# Side-chain swaps in a nanobody against a SirA-like protein

This site on a SirA-like protein from Euryarchaeota poses a mixed chemical problem. A binder must satisfy backbone hydrogen-bonding groups along a strand, cover a valine and a tryptophan, and accommodate a cluster of acidic side chains close by. All structures and binding changes described here are computed predictions, not measurements.

Target sequence: MNDFTELTCTNLMIKLKILLKKLAPGETLSFFATREQVDNTCAPFSSNGYQVVWDQEAENRYLVRIGK

Starting nanobody (VHH) sequence: EVQLVESGGGLVQPGRSLTLSCAASGFTIEYKLMGWYRQAPGKQRELVAAILLSSTYYADSVKGRFTISRDNAKNSIYLQMNSLRPEDTALYYCAKLLNVKSFGRYTLLVDYWGQGTQVTVSS

Predicted starting complex, target first:
């Protein structure tokens, strides 16, 4: 399980752009993120043809799944 | 393994009150988006109330009459239903929800449903 909670939002955005381009149809990318990362970096991918799902696991810790 | 078990339904007269309970097992509810849905005869399930941390949501038809609450120690949510009306008659379901954003829009998915508890309001 990937844990991206220590990345800056900028570095996460770059990493996601790379990783999401590699997704095959029906695949999802799963990782842990902070609230700020979900709101500012992860959820906005929903405007680029992705479905973004998140579920809170602990204080400031979210399991995020992104797929097409 | 994940279970949501509702209780507290029954037959009551209009104007009376009921409290529904939902005990969760297989996960901890503290940070989870939880809610109550209902399905009246011949209608689709509708979201009645939801709770996430300190934030609550209510459908317009129940605002001011129903209150959702959470007890983390008992891993349970509740629905206090006051001033019950015949149109509140329905099968009430506890649900664990997920946050989703797709096409730039927020939406909700139900992750797990309870089995439901019947509430009947009749004179």
């Amino acid at each position: 399980m990937n844990d991206f909670t220590e990345l800056t939002c900028t570095n996460l955005m770059i990493k996601l752009k790379i990783l999401l381009k590699k997704l095959a149809p029906g695949e999802t990318l799963s990782f842990f993120a902070t609230r700020e990362q979900v709101d500012n970096t992860c959820a906005p991918f929903s405007s680029n043809g992705y479905q973004v799902v998140w579920d809170q696991e602990a204080e400031n810790r979210y399991l995020v799944r992104i797929g097409k | 393994e994940v279970q949501l078990v509702e209780s507290g339904g029954g037959l009551v007269q209009p104007g009376r009150s009921l409290t529904l309970s939902c005990a969760a097992s297989g996960f901890t509810i503290e940070y989870k988006l939880m809610g109550w849905y209902r399905q009246a005869p011949g209608k689709q399930r509708e979201l009645v109330a939801a709770i996430l941390l300190s934030s609550t949501y209510y459908a317009d038809s129940v605002k001011g009459r129903f209150t959702i609450s959470r007890d983390n120690a008992k891993n349970s949510i509740y629905l206090q239903m006051n001033s019950l009306r015949p149109e509140d008659t329905a099968l009430y379901y506890c649900a664990k929800l997920l946050n989703v954003k797709s096409f730039g829009r927020y939406t909700l998915l139900v992750d797990y449903w309870g089995q439901g508890t019947q509430v009947t309001v009749s004179s």

Numbering is sequential along each chain and follows no antibody scheme. In the starting model, the binder's CDR3 loop runs along the target strand, with N99 and K101 forming backbone hydrogen bonds to target W54 and V52. Binder F103 and G104 bond to target S46 in a helix, while Y31 and K32 of CDR1, with K96 of CDR3, meet the target's acidic stretch from D55 to E59.

Every swap is in the binder. Each candidate is compared with the parent sequence, the best design up to that point, and only swaps that improve on it are carried forward.

## S102Y/D111Q

Introducing S102Y/D111Q into the binder increases its predicted affinity for the target. Binder S102 lies against target Q51 alone, whereas the tyrosine also reaches Y50. Binder D111 holds a negative charge near target D55, and the neutral glutamine only grazes that residue. Binder F103 gains contact with target G49, and G104 still bonds to target S46, though no longer backbone to backbone.

Wider packing and relief of repulsion are both plausible causes, and this candidate cannot separate them. Both swaps enter the parent sequence.

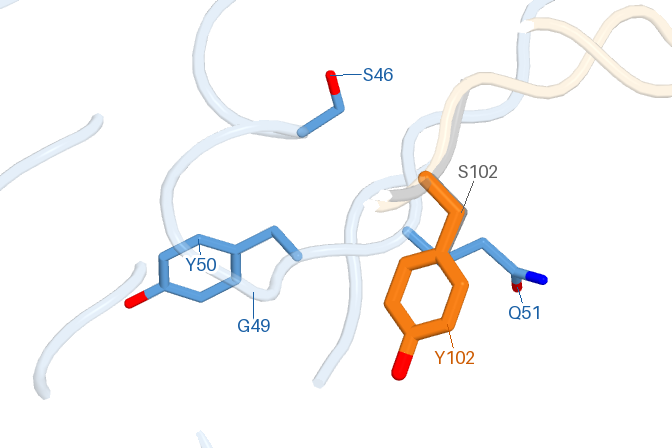
S102Y beside target S46, G49, Y50 and Q51, with the old side chain in gray, the new one in orange and target residues in blue. Only one of the repeated predictions is pictured each time, with dashes for its possible hydrogen bonds; the text counts only contacts that most of the models share.

## G104R/Y106F

Swap in G104R/Y106F and the nanobody ends up a much weaker binder in the prediction. In the parent sequence, the G104 backbone hydrogen-bonds to target S46, and Y106 rests on target W54. The candidate cannot be placed reliably on the target, so its contacts are unknown. Arginine may crowd a turn suited to glycine, but the missing tyrosine hydroxyl could also matter.

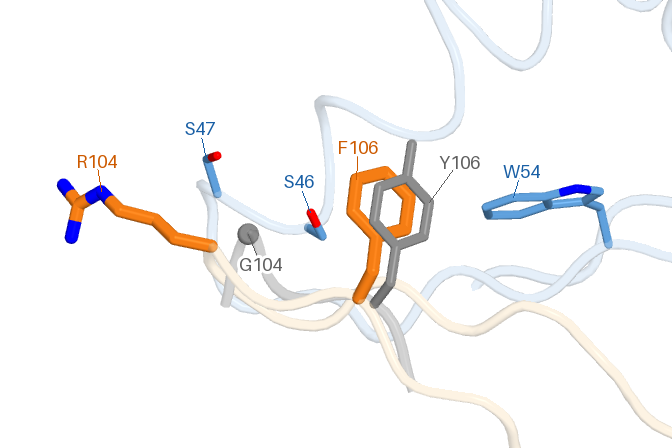
G104R/Y106F with target S46, S47 and W54.

## Y31K

If Y31K is made, binding is expected to be severely compromised. Binder Y31 spreads across target Q56, A58 and E59, and the lysine variant yields no trustworthy binding geometry. A positive charge might seem suited to this acidic region, but the result suggests that it cannot replace the broad packing surface of the ring.

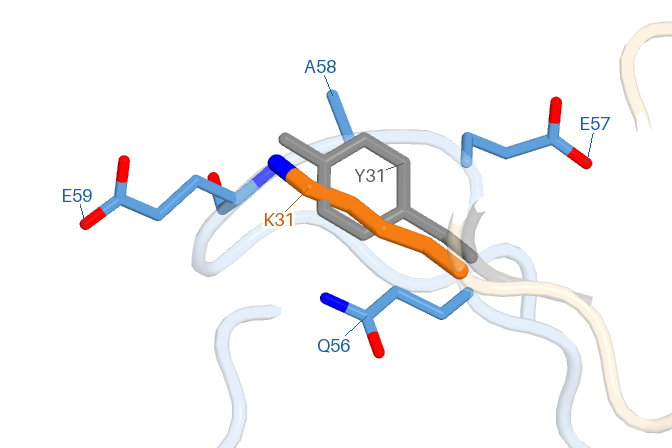
Y31K laid onto the parent sequence's pose, with target Q56, E57, A58 and E59.

## L97E/G104N

Variant L97E/G104N gives a large loss in predicted affinity. Binder L97 only brushes target D55, while G104 bonds to target S46, and the candidate's own placement is uncertain. Glutamate could be repelled by the target aspartate, and asparagine could restrict the loop at position 104. Either or both may be responsible.

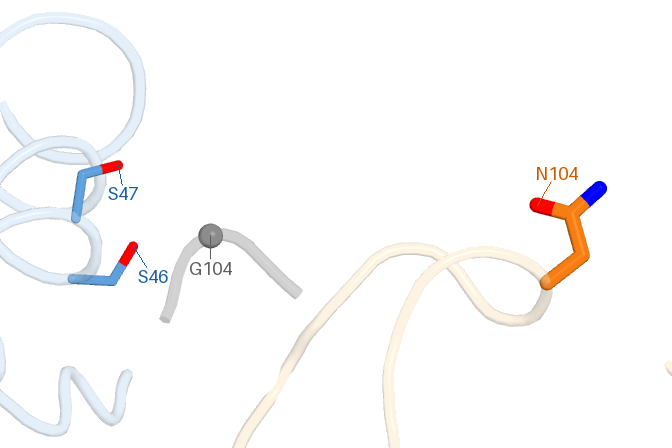
G104N superimposed on the parent sequence's pose, near target S46 and S47.

## V100E/F103I

Summed up briefly, V100E/F103I is predicted to be far worse. Binder V100 normally covers target Q51 and V53, and F103 touches target G49 while pairing with the S46 backbone. No dependable complex emerges for the candidate. Placing a carboxylate against valine is probably costly, although the branched isoleucine may also disturb the loop.

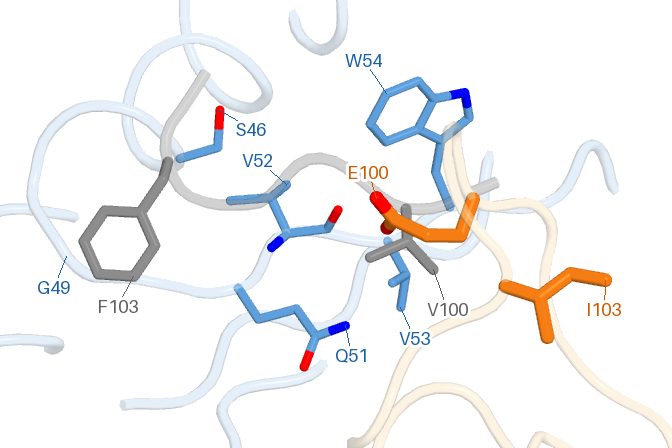
V100E/F103I with target S46, G49, Q51, V52, V53 and W54.

## Y31N/K32N

What Y31N/K32N does to modelled binding is reduce it sharply. Besides the Y31 ring, it removes binder K32, which forms salt bridges with target D55 and E57 and a hydrogen bond to the Q56 backbone. The new contacts cannot be assigned with confidence, but two short, neutral amides seem unlikely to reproduce either the packing or the charge pairing.

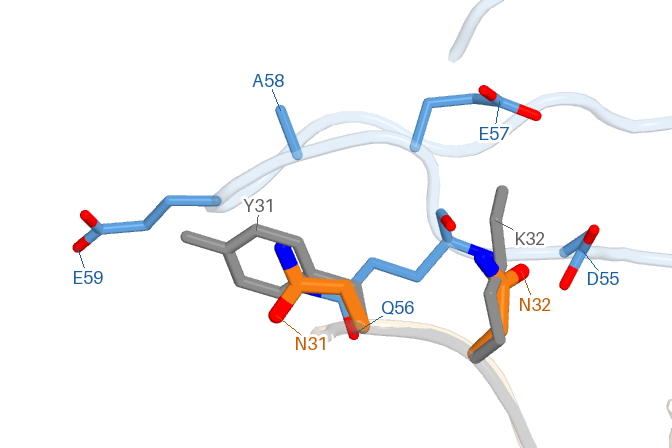
Y31N/K32N laid onto the parent sequence's pose, with target D55 through E59.

## L53Q/G104T

Introducing L53Q/G104T greatly decreases predicted affinity. Binder L53, in CDR2, makes only glancing contact with target Q56, whereas G104 supplies a hydrogen bond to target S46. The candidate has no well-defined bound arrangement. Branched threonine may resist a backbone shape that glycine adopts easily, though its effect is not isolated from that of L53Q.

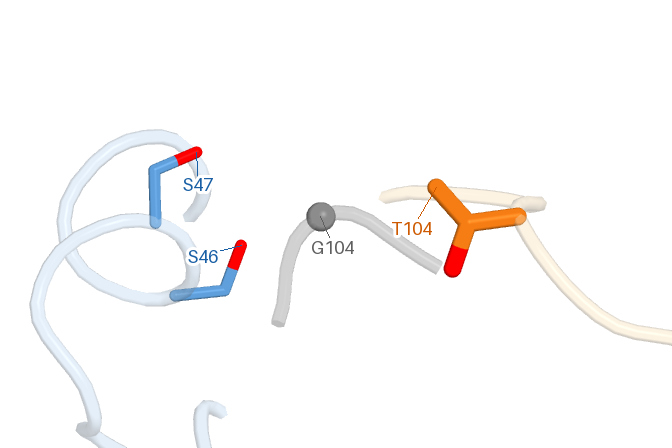
G104T overlaid on the parent sequence's pose, beside target S46 and S47.

## G104Q

Swap in G104Q and the nanobody ends up a weaker predicted binder. The glycine's hydrogen bond to target S46 gives way to a marginal contact with S47. Binder Y102 gains contact with target G49, and F103 adds a hydrogen bond to target S46 and packing against S47. However, binder N99 loses its backbone pairing with target W54, suggesting that a side chain at 104 shifts the loop at the expense of the strand interaction.

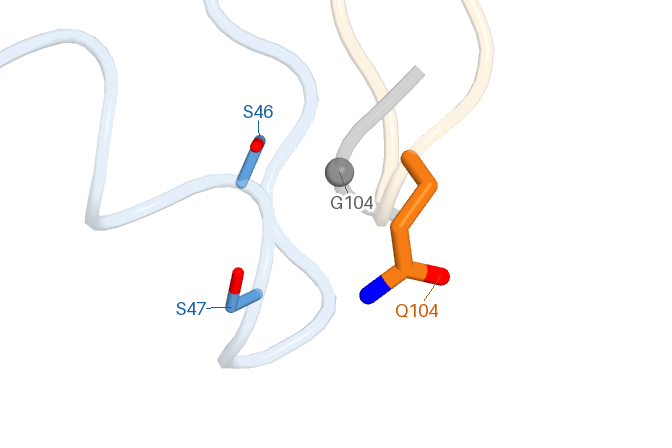
G104Q with target S46 and S47.

## N99H

If N99H is made, binding is predicted to be greatly improved. Both asparagine and histidine pair with the backbone of target W54 and lie against that residue, so the contacts alone do not explain the gain. One possibility is that the compact imidazole ring fits the tryptophan better than an amide does. H99 joins the parent sequence.

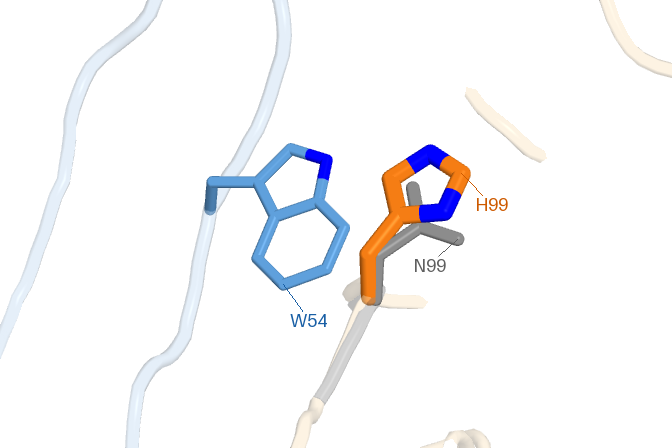
N99H beside target W54.

## H99Q

Variant H99Q shows a steep loss of computed affinity. Glutamine keeps the backbone hydrogen bond and the packing with target W54, and binder K101 even gains contact with target A43. The contacts again offer no explanation, but both amides tested fall well short of histidine, which is consistent with a contribution from its ring.

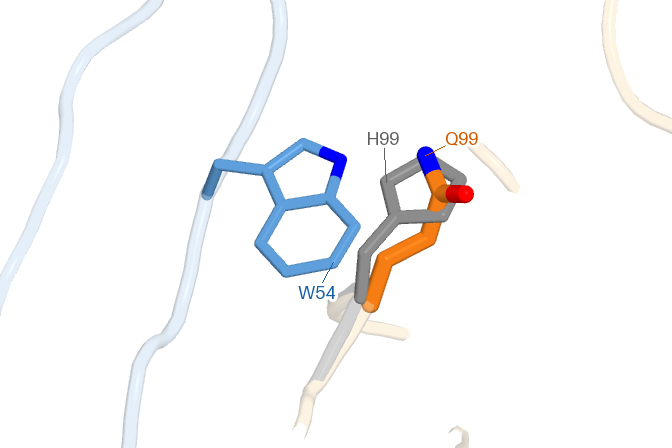
H99Q beside target W54.

## L53R/K101M

In a word, the prediction for L53R/K101M is better. Where binder L53 scarcely reaches target Q56, arginine forms a salt bridge with target E59. Methionine at 101 preserves the lysine's backbone bond to target V52 and its packing against S46 and W54, and it adds A43.

The pair thus places a positive charge beside an acid and removes one from a fairly nonpolar patch. Either change could account for the gain, and both pass into the parent sequence.

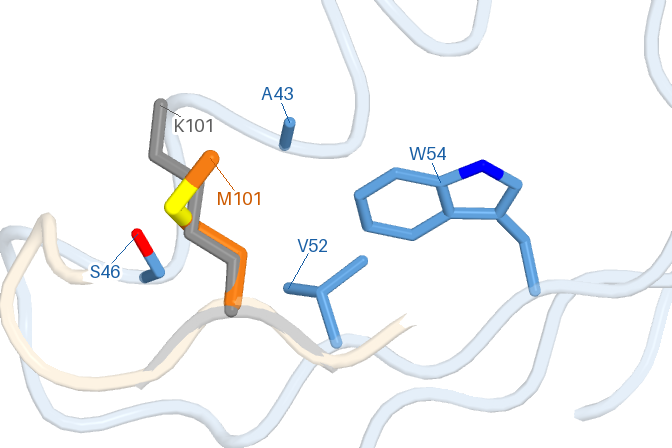
K101M with target A43, S46, V52 and W54.

## H99Y

What H99Y does to predicted binding, relative to the parent sequence, is reduce it substantially. Tyrosine still lies against target W54 but loses the backbone hydrogen bond. New contacts from binder Y31 to target E57 and from binder Y102 to target G49 do not compensate. Aromatic character alone appears insufficient, perhaps because the larger ring pushes the two backbones out of alignment.

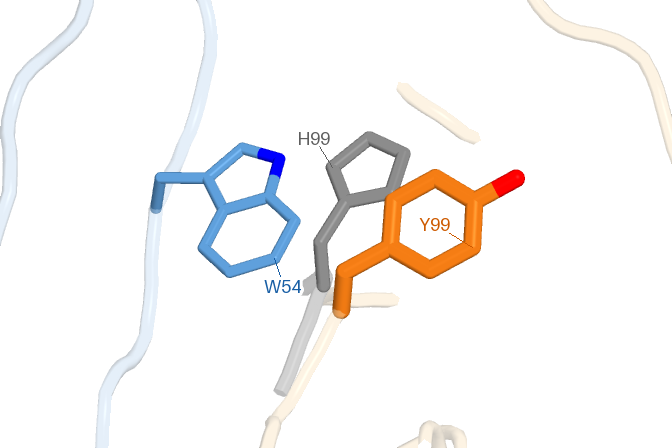
H99Y beside target W54.

## M101I/F103N

Introducing M101I/F103N decreases the binder's modelled affinity. Isoleucine retains all of methionine's partners, target A43, S46, V52 and W54. Asparagine at 103 keeps the backbone bond to target S46 but gives up the phenylalanine's contact with G49. That lost packing is a possible cause, although a poorer fit of the branched isoleucine cannot be excluded.

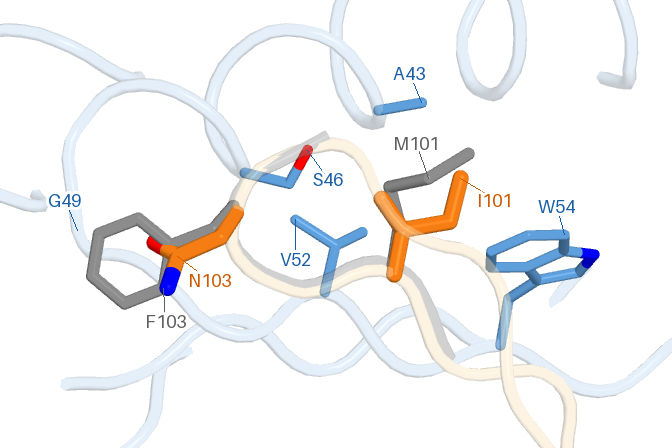
M101I/F103N with target A43, S46, G49, V52 and W54.

## G104P

Swap in G104P and the nanobody is expected to bind far more weakly. Position 104 loses its hydrogen bond to target S46 and makes no lasting contact. Binder F103 also loses its backbone bond to target S46 and its contact with G49, settling against S46 and S47 instead. Proline lacks a backbone NH and restricts rotation, so it probably distorts this turn more than glutamine does.

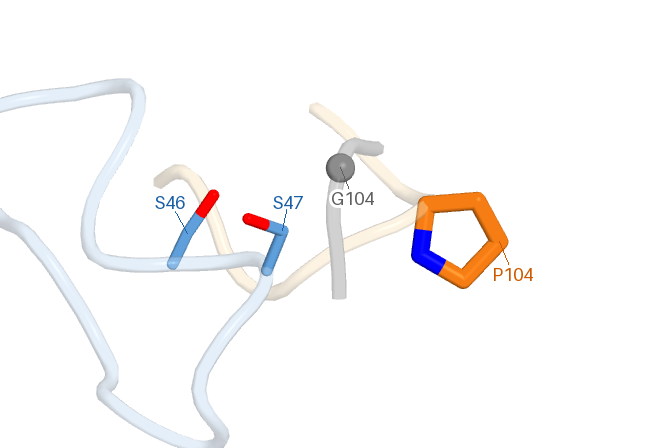
G104P with target S46 and S47.

## Y102F/Y106F

If Y102F/Y106F is made, predicted binding is heavily compromised. Binder F102 keeps the tyrosine's contacts with target Y50 and Q51 and adds G49, while F106 remains against target W54. These contacts do not account for the decline. Since only two hydroxyl groups are removed, at least one seems to matter, possibly for loop shape or solvation.

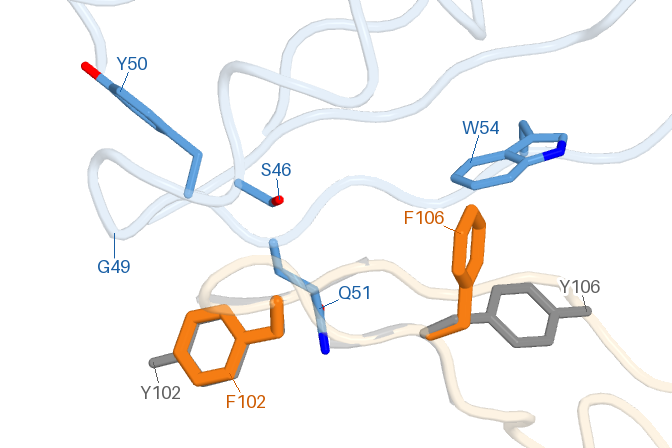
Y102F/Y106F with target S46, G49, Y50, Q51 and W54.

## Y31N/L98F

Variant Y31N/L98F brings a large drop in predicted affinity. Asparagine at 31 touches target Q56 but no longer reaches A58 or E59. Phenylalanine at 98 covers target V53 and D55 as leucine does, yet binder K32 loses its salt bridge with D55. The reduced CDR1 packing fits the earlier Y31 results, though extra bulk near the target aspartate may also contribute.

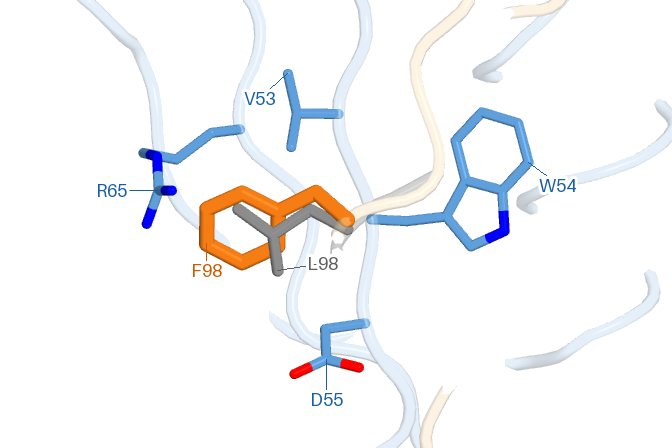
L98F with target V53, W54, D55 and R65.

## S55T/Y106F

Put briefly, S55T/Y106F is computed to be much worse. Binder position 55 makes no persistent target contact as serine or threonine, and position 106 stays against target W54. Binder Y102 gains contact with target G49, so the contacts leave the loss unexplained. Y106F is common to three poorly performing candidates, which casts suspicion on removing its hydroxyl, but none tests that swap alone.

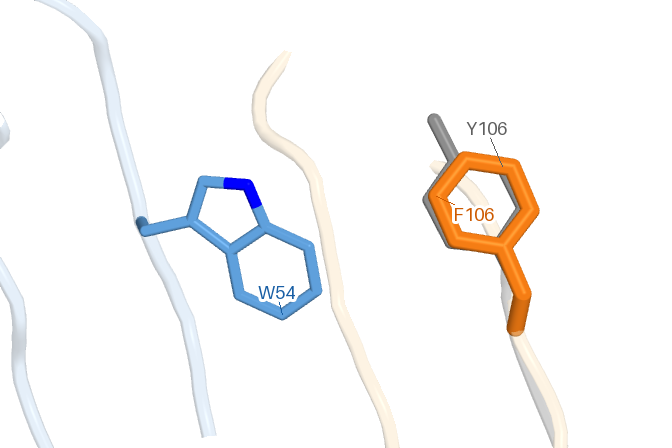
Y106F beside target W54.

## Y31S/V100L

What Y31S/V100L does to expected binding is reduce it. Serine at 31 keeps target Q56 but loses A58 and E59, and leucine at 100 keeps target Q51 but loses V53. Binder R53 trades its salt bridge with target E59 for a hydrogen bond to Q56, and binder K32 stops packing against target D55. Binder L109 and Y102 pick up target V53 and G49, respectively, apparently without offsetting these losses. The two swaps' shares remain unresolved.

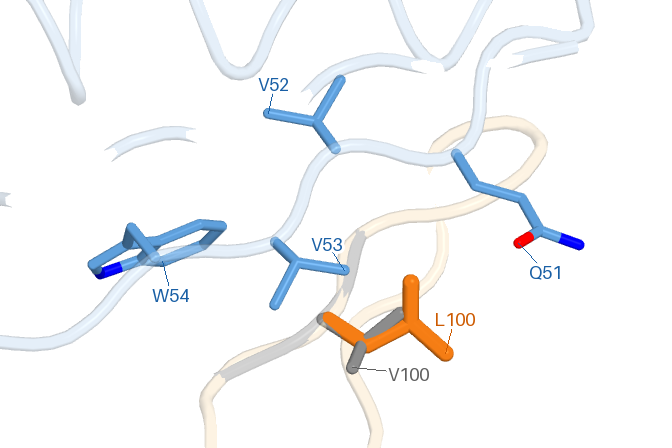
V100L with target Q51, V52, V53 and W54.

## L53R/N99H/K101M/S102Y/D111Q

The best design overall carries L53R/N99H/K101M/S102Y/D111Q. Its predicted binding is far better than that of the starting nanobody, and its interface is modelled with confidence.

Final sequence: EVQLVESGGGLVQPGRSLTLSCAASGFTIEYKLMGWYRQAPGKQRELVAAILRSSTYYADSVKGRFTISRDNAKNSIYLQMNSLRPEDTALYYCAKLLHVMYFGRYTLLVQYWGQGTQVTVSS

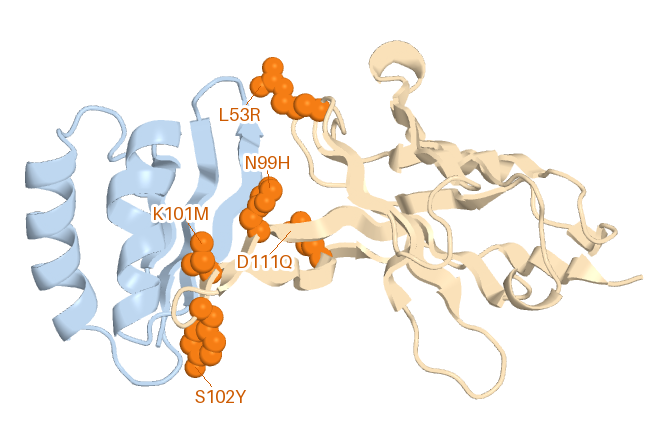
The whole final complex, with the target in pale blue, the binder in pale orange and side chains that differ from the start as orange spheres.

## What the target asks of a binder

The predictions favor a CDR3 whose backbone pairs with target W54, V52 and S46 through binder positions 99, 101 and 103. Single swaps give the clearest preferences: histidine at 99 over asparagine, glutamine or tyrosine, and glycine at 104 over glutamine or proline. Around these, the favored binder covers target V53 with aliphatic L98 and V100, meets target W54 with M101 and Y106, and sets aromatic Y102 and F103 against target G49 through Q51. Support for these side chains comes from paired swaps and is less certain.

At the target's acidic stretch, the models favor a tyrosine at binder position 31 for packing, positive side chains at 32, 53 and 96, and a neutral residue at 111, with the case for K96 resting on its contact alone. They argue against placing acids near target D55 or V53, replacing binder Y31 with lysine or a small polar residue, and stripping the hydroxyls from the Y102 and Y106 pair. Added contacts do not rescue any candidate that loses the backbone bond to target W54.